A binder for this site on the VapC toxin family PIN domain ribonuclease from Desulfurobacterium faces a mixed chemical problem. Leucines, isoleucines and a phenylalanine lie among charged side chains and exposed backbone groups. Covering the oily parts releases water, but burying a polar group without a partner has a cost. We begin with a helical minibinder of 66 residues. Nothing here is measured: every structure and every effect on binding is a computed prediction.

Target sequence: MLKFFLDSSFIVELLKGNKIAKEINSLLIESEEILLFYNHIVLSEVIYQLHFKRNLRLSLIEEILNEFILLDLNQATKDLALRYMKKYNLKPNDAFILATCKHYSVPNLISLDSDFQVACKKEEIVLINSAEELKRILSLT

Starting binder: NREKLISQLHKLFLRYLDKLLESFEFPDPDETPEERQARAERRREIRAEYKEMVDEEIERVLEEEQ

Predicted complex (target, then binder):
Amino acid sequence: MLKFFLDSSFIVELLKGNKIAKEINSLLIESEEILLFYNHIVLSEVIYQLHFKRNLRLSLIEEILNEFILLDLNQATKDLALRYMKKYNLKPNDAFILATCKHYSVPNLISLDSDFQVACKKEEIVLINSAEELKRILSLT
Amino acid sequence: NREKLISQLHKLFLRYLDKLLESFEFPDPDETPEERQARAERRREIRAEYKEMVDEEIERVLEEEQ
């Protein structure tokens, strides 16, 4: 069972028809057993980018995200996110996303945002930003 | 078990998204009412197919748990 956290950049670019996001989606469809996760930070960013900036109905955004597993923010994720902001100079939303991955033991982050690169390496979270990286992870199982 | 069912449902949903993307468009104020209606009907049809596959998978798992 492989666990992946979905960053908002992946979801937004997938709906925009981005080639890299579509390749990642196709590989996930054909994979063995997987679980897909998000949190309230991702929800908020997707709503901003798709509803407020692109006029997509909230009901469609809910339809897209409600099928994935929502991981709650709590005191532990807050404390960890604050450490990550200081340690890696991460933007607050990115720090909460990384803290959620770490706290809930989700070792793979699907994101097209390069700002995660250093922090993911240091925290032993696999940043998946290409079909090639996803193929490597899928081949290990 | 329940994790295997959830994994299958996640993959079914990714297939639904893939099909949705073939006809997906952000709102366009210049489209005709007929074009909007045709796309809405296609989305509804794709969603209905997805829901049918989800219902079948859930029923299959419940039968195995007997």

Each trial makes one substitution in the working design, the best binder so far, and is compared with it.

## Trial 1: binder position 7

Q: Is Ser7Ile, in the first helix, harmful or helpful?

A: Very harmful, the prediction says. Ser7 rests against target Met1 and Glu33 and hydrogen-bonds to the backbone of target Ile34. Isoleucine cannot make that side-chain bond, and the variant has no reliably modelled placement on the target. Ser7 stays.

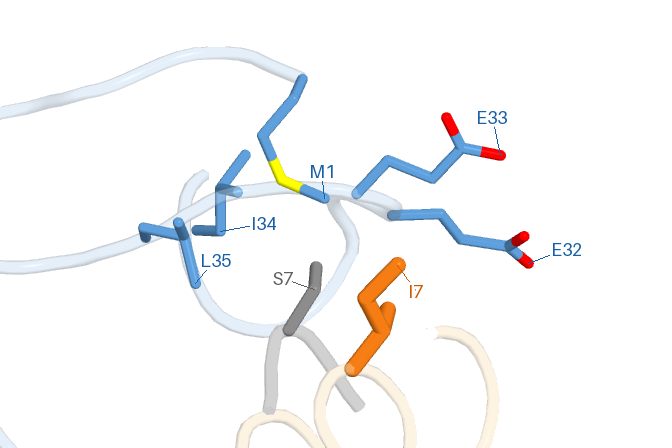
Ser7Ile near target Met1, Glu33 and Ile34, with the old side chain gray, the new one orange and target residues blue. Here and below, any dashes link polar atoms that lie close in one sampled model; the text follows the consensus of the predictions, so the two can differ.

## Trial 2: binder position 7

Q: Can the Ser7Leu variant out-bind the working design?

A: No, it is predicted to fall far short. Leucine branches farther from the backbone than isoleucine, but it also lacks a hydroxyl for target Ile34. Again no trustworthy complex emerges, and serine remains.

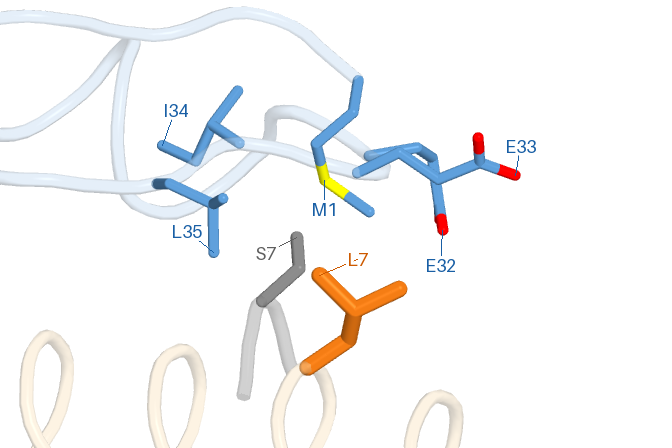
Ser7Leu near target Met1, Glu33 and Ile34.

## Trial 3: binder position 16

Q: Does Tyr16Ser, farther along the first helix, render the binder less effective?

A: Yes, less effective in the model. Tyr16 only grazes target Glu63, and serine makes no lasting contact. So small a loss hardly explains the result, especially as binder Leu17 and Tyr50 gain packing. We keep the tyrosine.

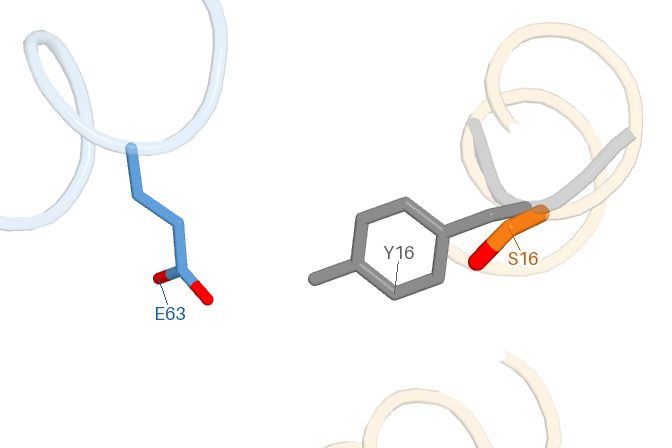
Tyr16Ser beside target Glu63.

## Trial 4: binder position 11

Q: Is the Lys11Arg variant worse at binding than the working design?

A: No, it is computed to be about equivalent. From the first helix, Lys11 hydrogen-bonds to the backbone of target Ser31 and Glu32; arginine reaches that of Ile29 and Ser31 instead. Either long, positive donor seems to suit this stretch. Binder Arg15 loses its salt bridge to target Glu30, and with no net gain, lysine stays.

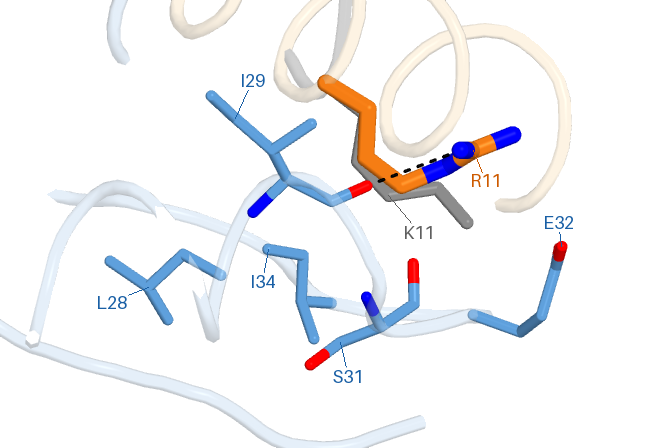
Lys11Arg among target Ile29, Ser31, Glu32 and Ile34.

## Trial 5: binder position 13

Q: Is Phe13Ala, midway along the first helix, harmful or helpful?

A: Helpful, by prediction. Phe13 lies against target Ile64, Glu67 and Phe68, while alanine touches only Glu67 and Phe68. Binder Leu17 now reaches target Leu14, and binder Lys51 forms a salt bridge with target Glu63, although binder Phe26 and Tyr50 lose contacts. Perhaps the ring keeps the helix from settling well. Ala13 enters the working design.

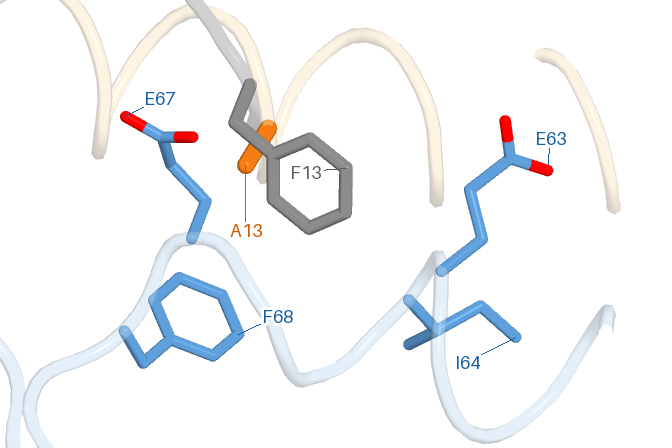
Phe13Ala facing target Ile64, Glu67 and Phe68.

## Trial 6: binder position 25

Q: Can the Glu25Leu variant, altered in the loop after the first helix, out-bind the working design?

A: Yes, it is expected to. Glu25 sets a charged side chain against oily target Leu56. Leucine keeps that contact and adds target Leu15, which binder Phe26 now touches too. A hydrocarbon is plausibly the better cover for this patch, and Leu25 is carried forward.

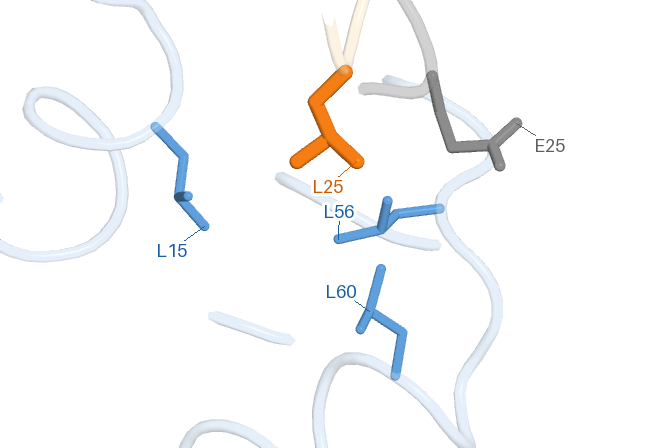
Glu25Leu beside target Leu15 and Leu56.

## Trial 7: binder position 10

Q: Does His10Asn, in the first helix, render the binder less effective?

A: No, it is modelled as about equally effective. His10 hydrogen-bonds to the backbone of target Leu36 and Glu67. Asparagine preserves those bonds while giving up packing against target Leu35, Glu67 and Ile69. The bonds may matter more than the ring, though small gains elsewhere could compensate. His10 is retained.

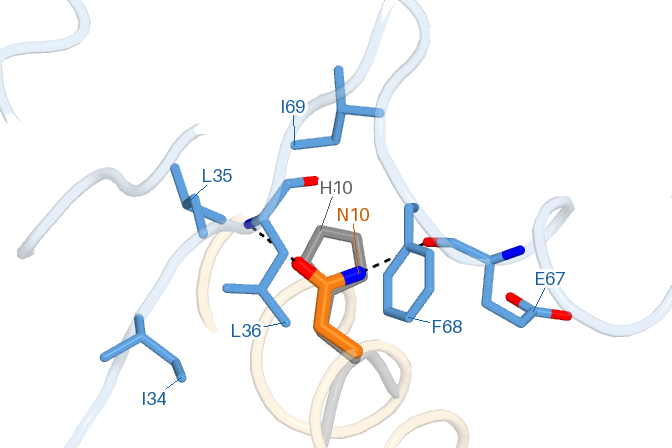
His10Asn among target Leu35, Leu36, Glu67, Phe68 and Ile69.

## Trial 8: binder position 7

Q: With Ala13 and Leu25 in place, is the Ser7Leu variant worse at binding than the working design?

A: Yes, far worse in the prediction. This time we can inspect a pose: leucine touches target Met1, Glu33 and Ile34, but the backbone hydrogen bond is gone. Nearby binder Lys4, Ile6 and Lys11 also lose contacts. Extra packing apparently cannot replace the hydroxyl, so Ser7 stays.

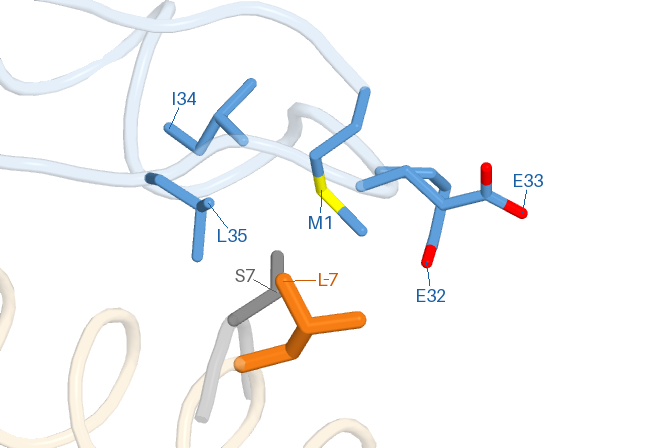
Ser7Leu with target Met1, Glu33, Ile34 and Leu35.

## Trial 9: binder position 6

Q: Is Ile6Tyr, early in the first helix, harmful or helpful?

A: Neither, as far as the model can tell. Ile6 leans on target Leu35, which tyrosine merely brushes. That suggests a peripheral contact of little value. Isoleucine remains.

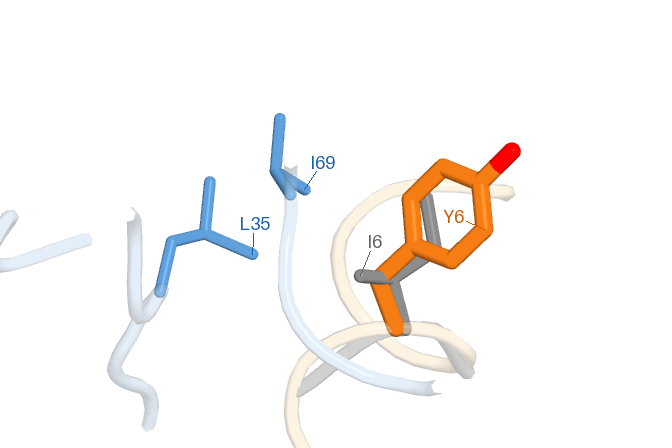
Ile6Tyr near target Leu35 and Ile69.

## Trial 10: binder position 16

Q: Can the Tyr16Arg variant out-bind the working design?

A: No, its computed binding falls short. Tyr16 by now both packs against target Glu63 and hydrogen-bonds to it. Arginine offers a salt bridge instead, while binder Phe26 loses target Leu15. Since serine also fares worse, the aromatic ring may supply something that neither a hydroxyl nor a charge can. Tyr16 stays.

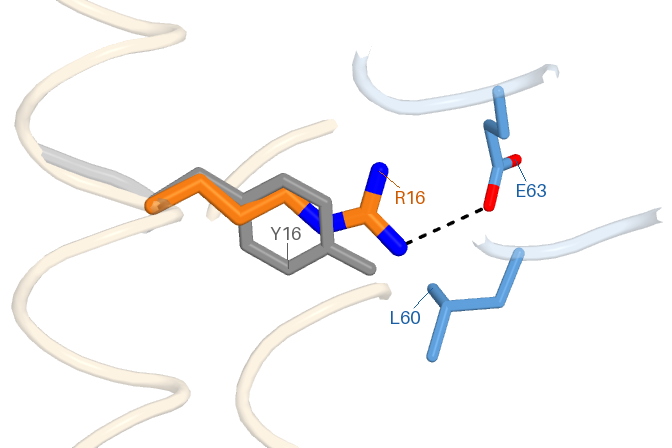
Tyr16Arg near target Leu60 and Glu63.

## Trial 11: binder position 14

Q: Does Leu14Phe, in the middle of the first helix, render the binder less effective?

A: Yes, much less effective by prediction. Binder Leu14 nestles among target Asn25, Leu28, Ile29, Leu36 and Phe68, with its backbone hydrogen-bonded to Asn25. With phenylalanine, no dependable pose is found. This largely oily pocket probably cannot accommodate a broad, rigid ring, and we keep leucine.

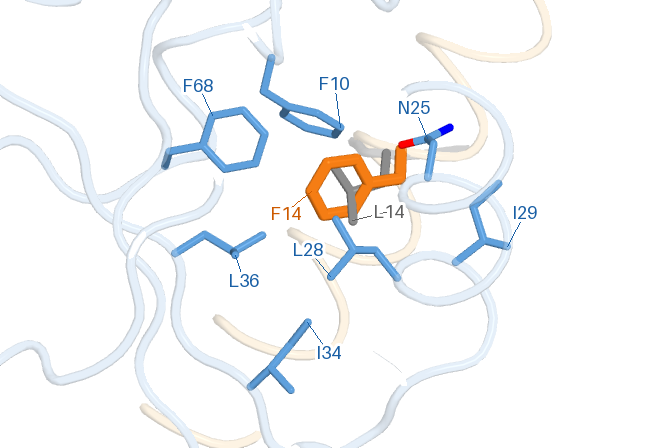
Leu14Phe among target Asn25, Leu28, Ile29, Leu36 and Phe68.

## Trial 12: binder position 17

Q: Is the Leu17Met variant worse at binding than the working design?

A: No, it is predicted to be better. From the first helix, Leu17 meets target Leu14, Leu15 and Ile64. Methionine keeps them and extends to target Phe68, while binder Tyr16 gains target Leu60 and Ile64. A longer, flexible, unbranched chain seems to fit this hydrophobic surface more closely. Met17 joins the working design.

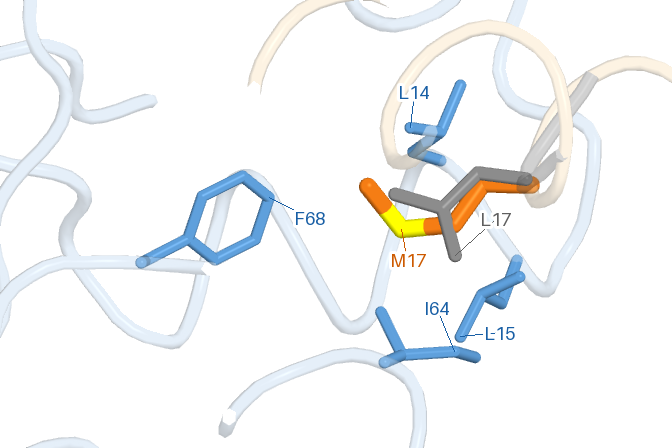
Leu17Met among target Leu14, Leu15, Ile64 and Phe68.

## Trial 13: binder position 13

Q: Is Ala13Phe, which restores the original residue, harmful or helpful?

A: Very harmful in the model. The ring regains target Ile64, and binder Tyr50 again hydrogen-bonds to target Glu67. However, binder Tyr16 loses target Leu60 and Ile64, and binder Leu21 loses target Gly17. Together with trial 5, this suggests that bulk here hinders the neighbours' packing. Ala13 stays.

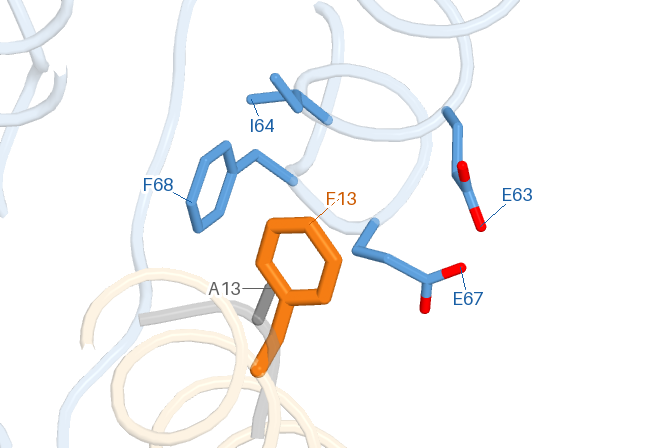
Ala13Phe facing target Ile64, Glu67 and Phe68.

## Trial 14: binder position 26

Q: Can the Phe26Leu variant, changed in the loop, out-bind the working design?

A: No, it is expected to bind less well. Phe26 spans target Lys16, Arg54 and Leu56, whereas leucine only skims Arg54. Lysine and arginine have long hydrocarbon stems that can lie against a ring, and leucine probably lacks the reach and flat face. Phe26 remains.

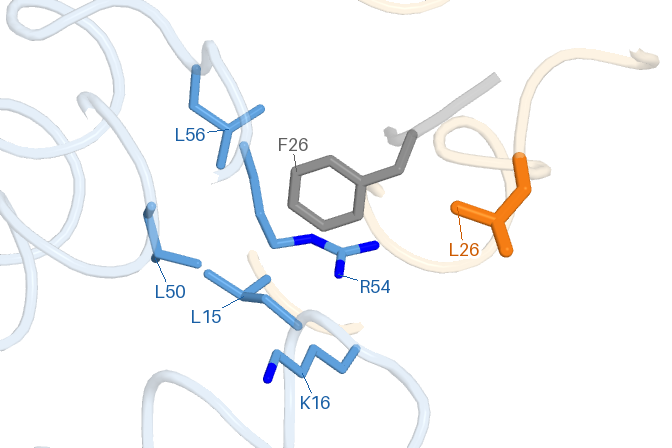
Phe26Leu near target Lys16, Arg54 and Leu56.

## Trial 15: binder position 7

Q: Does Ser7Tyr render the binder less effective?

A: Yes, the prediction is for weaker binding. Tyrosine still touches target Met1 and Glu33, but its distant hydroxyl does not replace serine's bond to target Ile34. Binder Lys4 loses target Glu33, and binder Lys11 loses its bond to target Glu32. The setback is smaller than with isoleucine or leucine, so size alone is an unlikely explanation. Ser7 is kept.

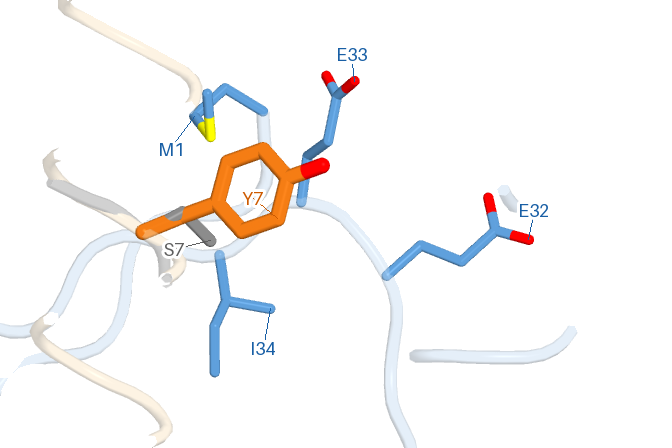
Ser7Tyr near target Met1, Glu32, Glu33 and Ile34.

## Trial 16: binder position 6

Q: Is the Ile6Asp variant worse at binding than the working design?

A: No, the two are modelled as roughly equivalent. Aspartate makes only glancing contact with target Leu35 and Ile69, and binder Glu3 takes up packing against Leu35. Tolerance of both a ring and a charge suggests that position 6 sits at the exposed rim. Ile6 stays.

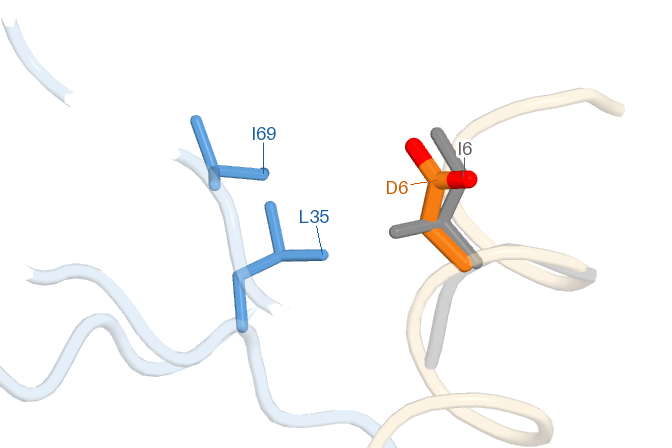
Ile6Asp near target Leu35 and Ile69.

## What this target wants

The best design carries Phe13Ala/Leu17Met/Glu25Leu. It is predicted to bind far better than the starting binder, with a confidently modelled interface.

Final binder: NREKLISQLHKLALRYMDKLLESFLFPDPDETPEERQARAERRREIRAEYKEMVDEEIERVLEEEQ

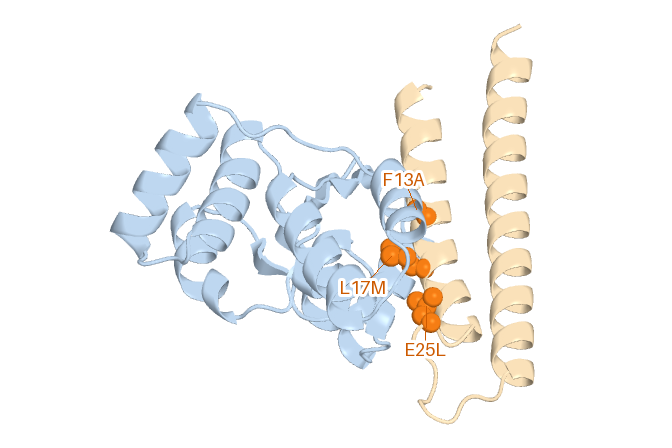
The whole final complex, with the target pale blue, the binder pale orange and the side chains that differ from the start as orange spheres.

The predictions favor a first helix that pairs backbone hydrogen bonds with closely fitted hydrophobic side chains. On the polar side, binder Ser7 supplies a short donor for target Ile34, histidine or asparagine serves at position 10, and lysine or arginine at 11. In the core, they favor a small alanine at 13, leucine in the pocket at 14, tyrosine at 16 beside target Glu63, and flexible methionine at 17. In the binder's loop, leucine at 25 covers target Leu15 and Leu56, while phenylalanine at 26 lies against target Lys16 and Arg54. Binder Arg47 and Lys51 add salt bridges to target Glu63, though neither is varied here, and position 6 appears permissive.

The same predictions argue against replacing binder Ser7 with a larger hydrophobic residue, placing phenylalanine at 13 or 14, leaving glutamate at 25, or giving up the rings at 16 and 26.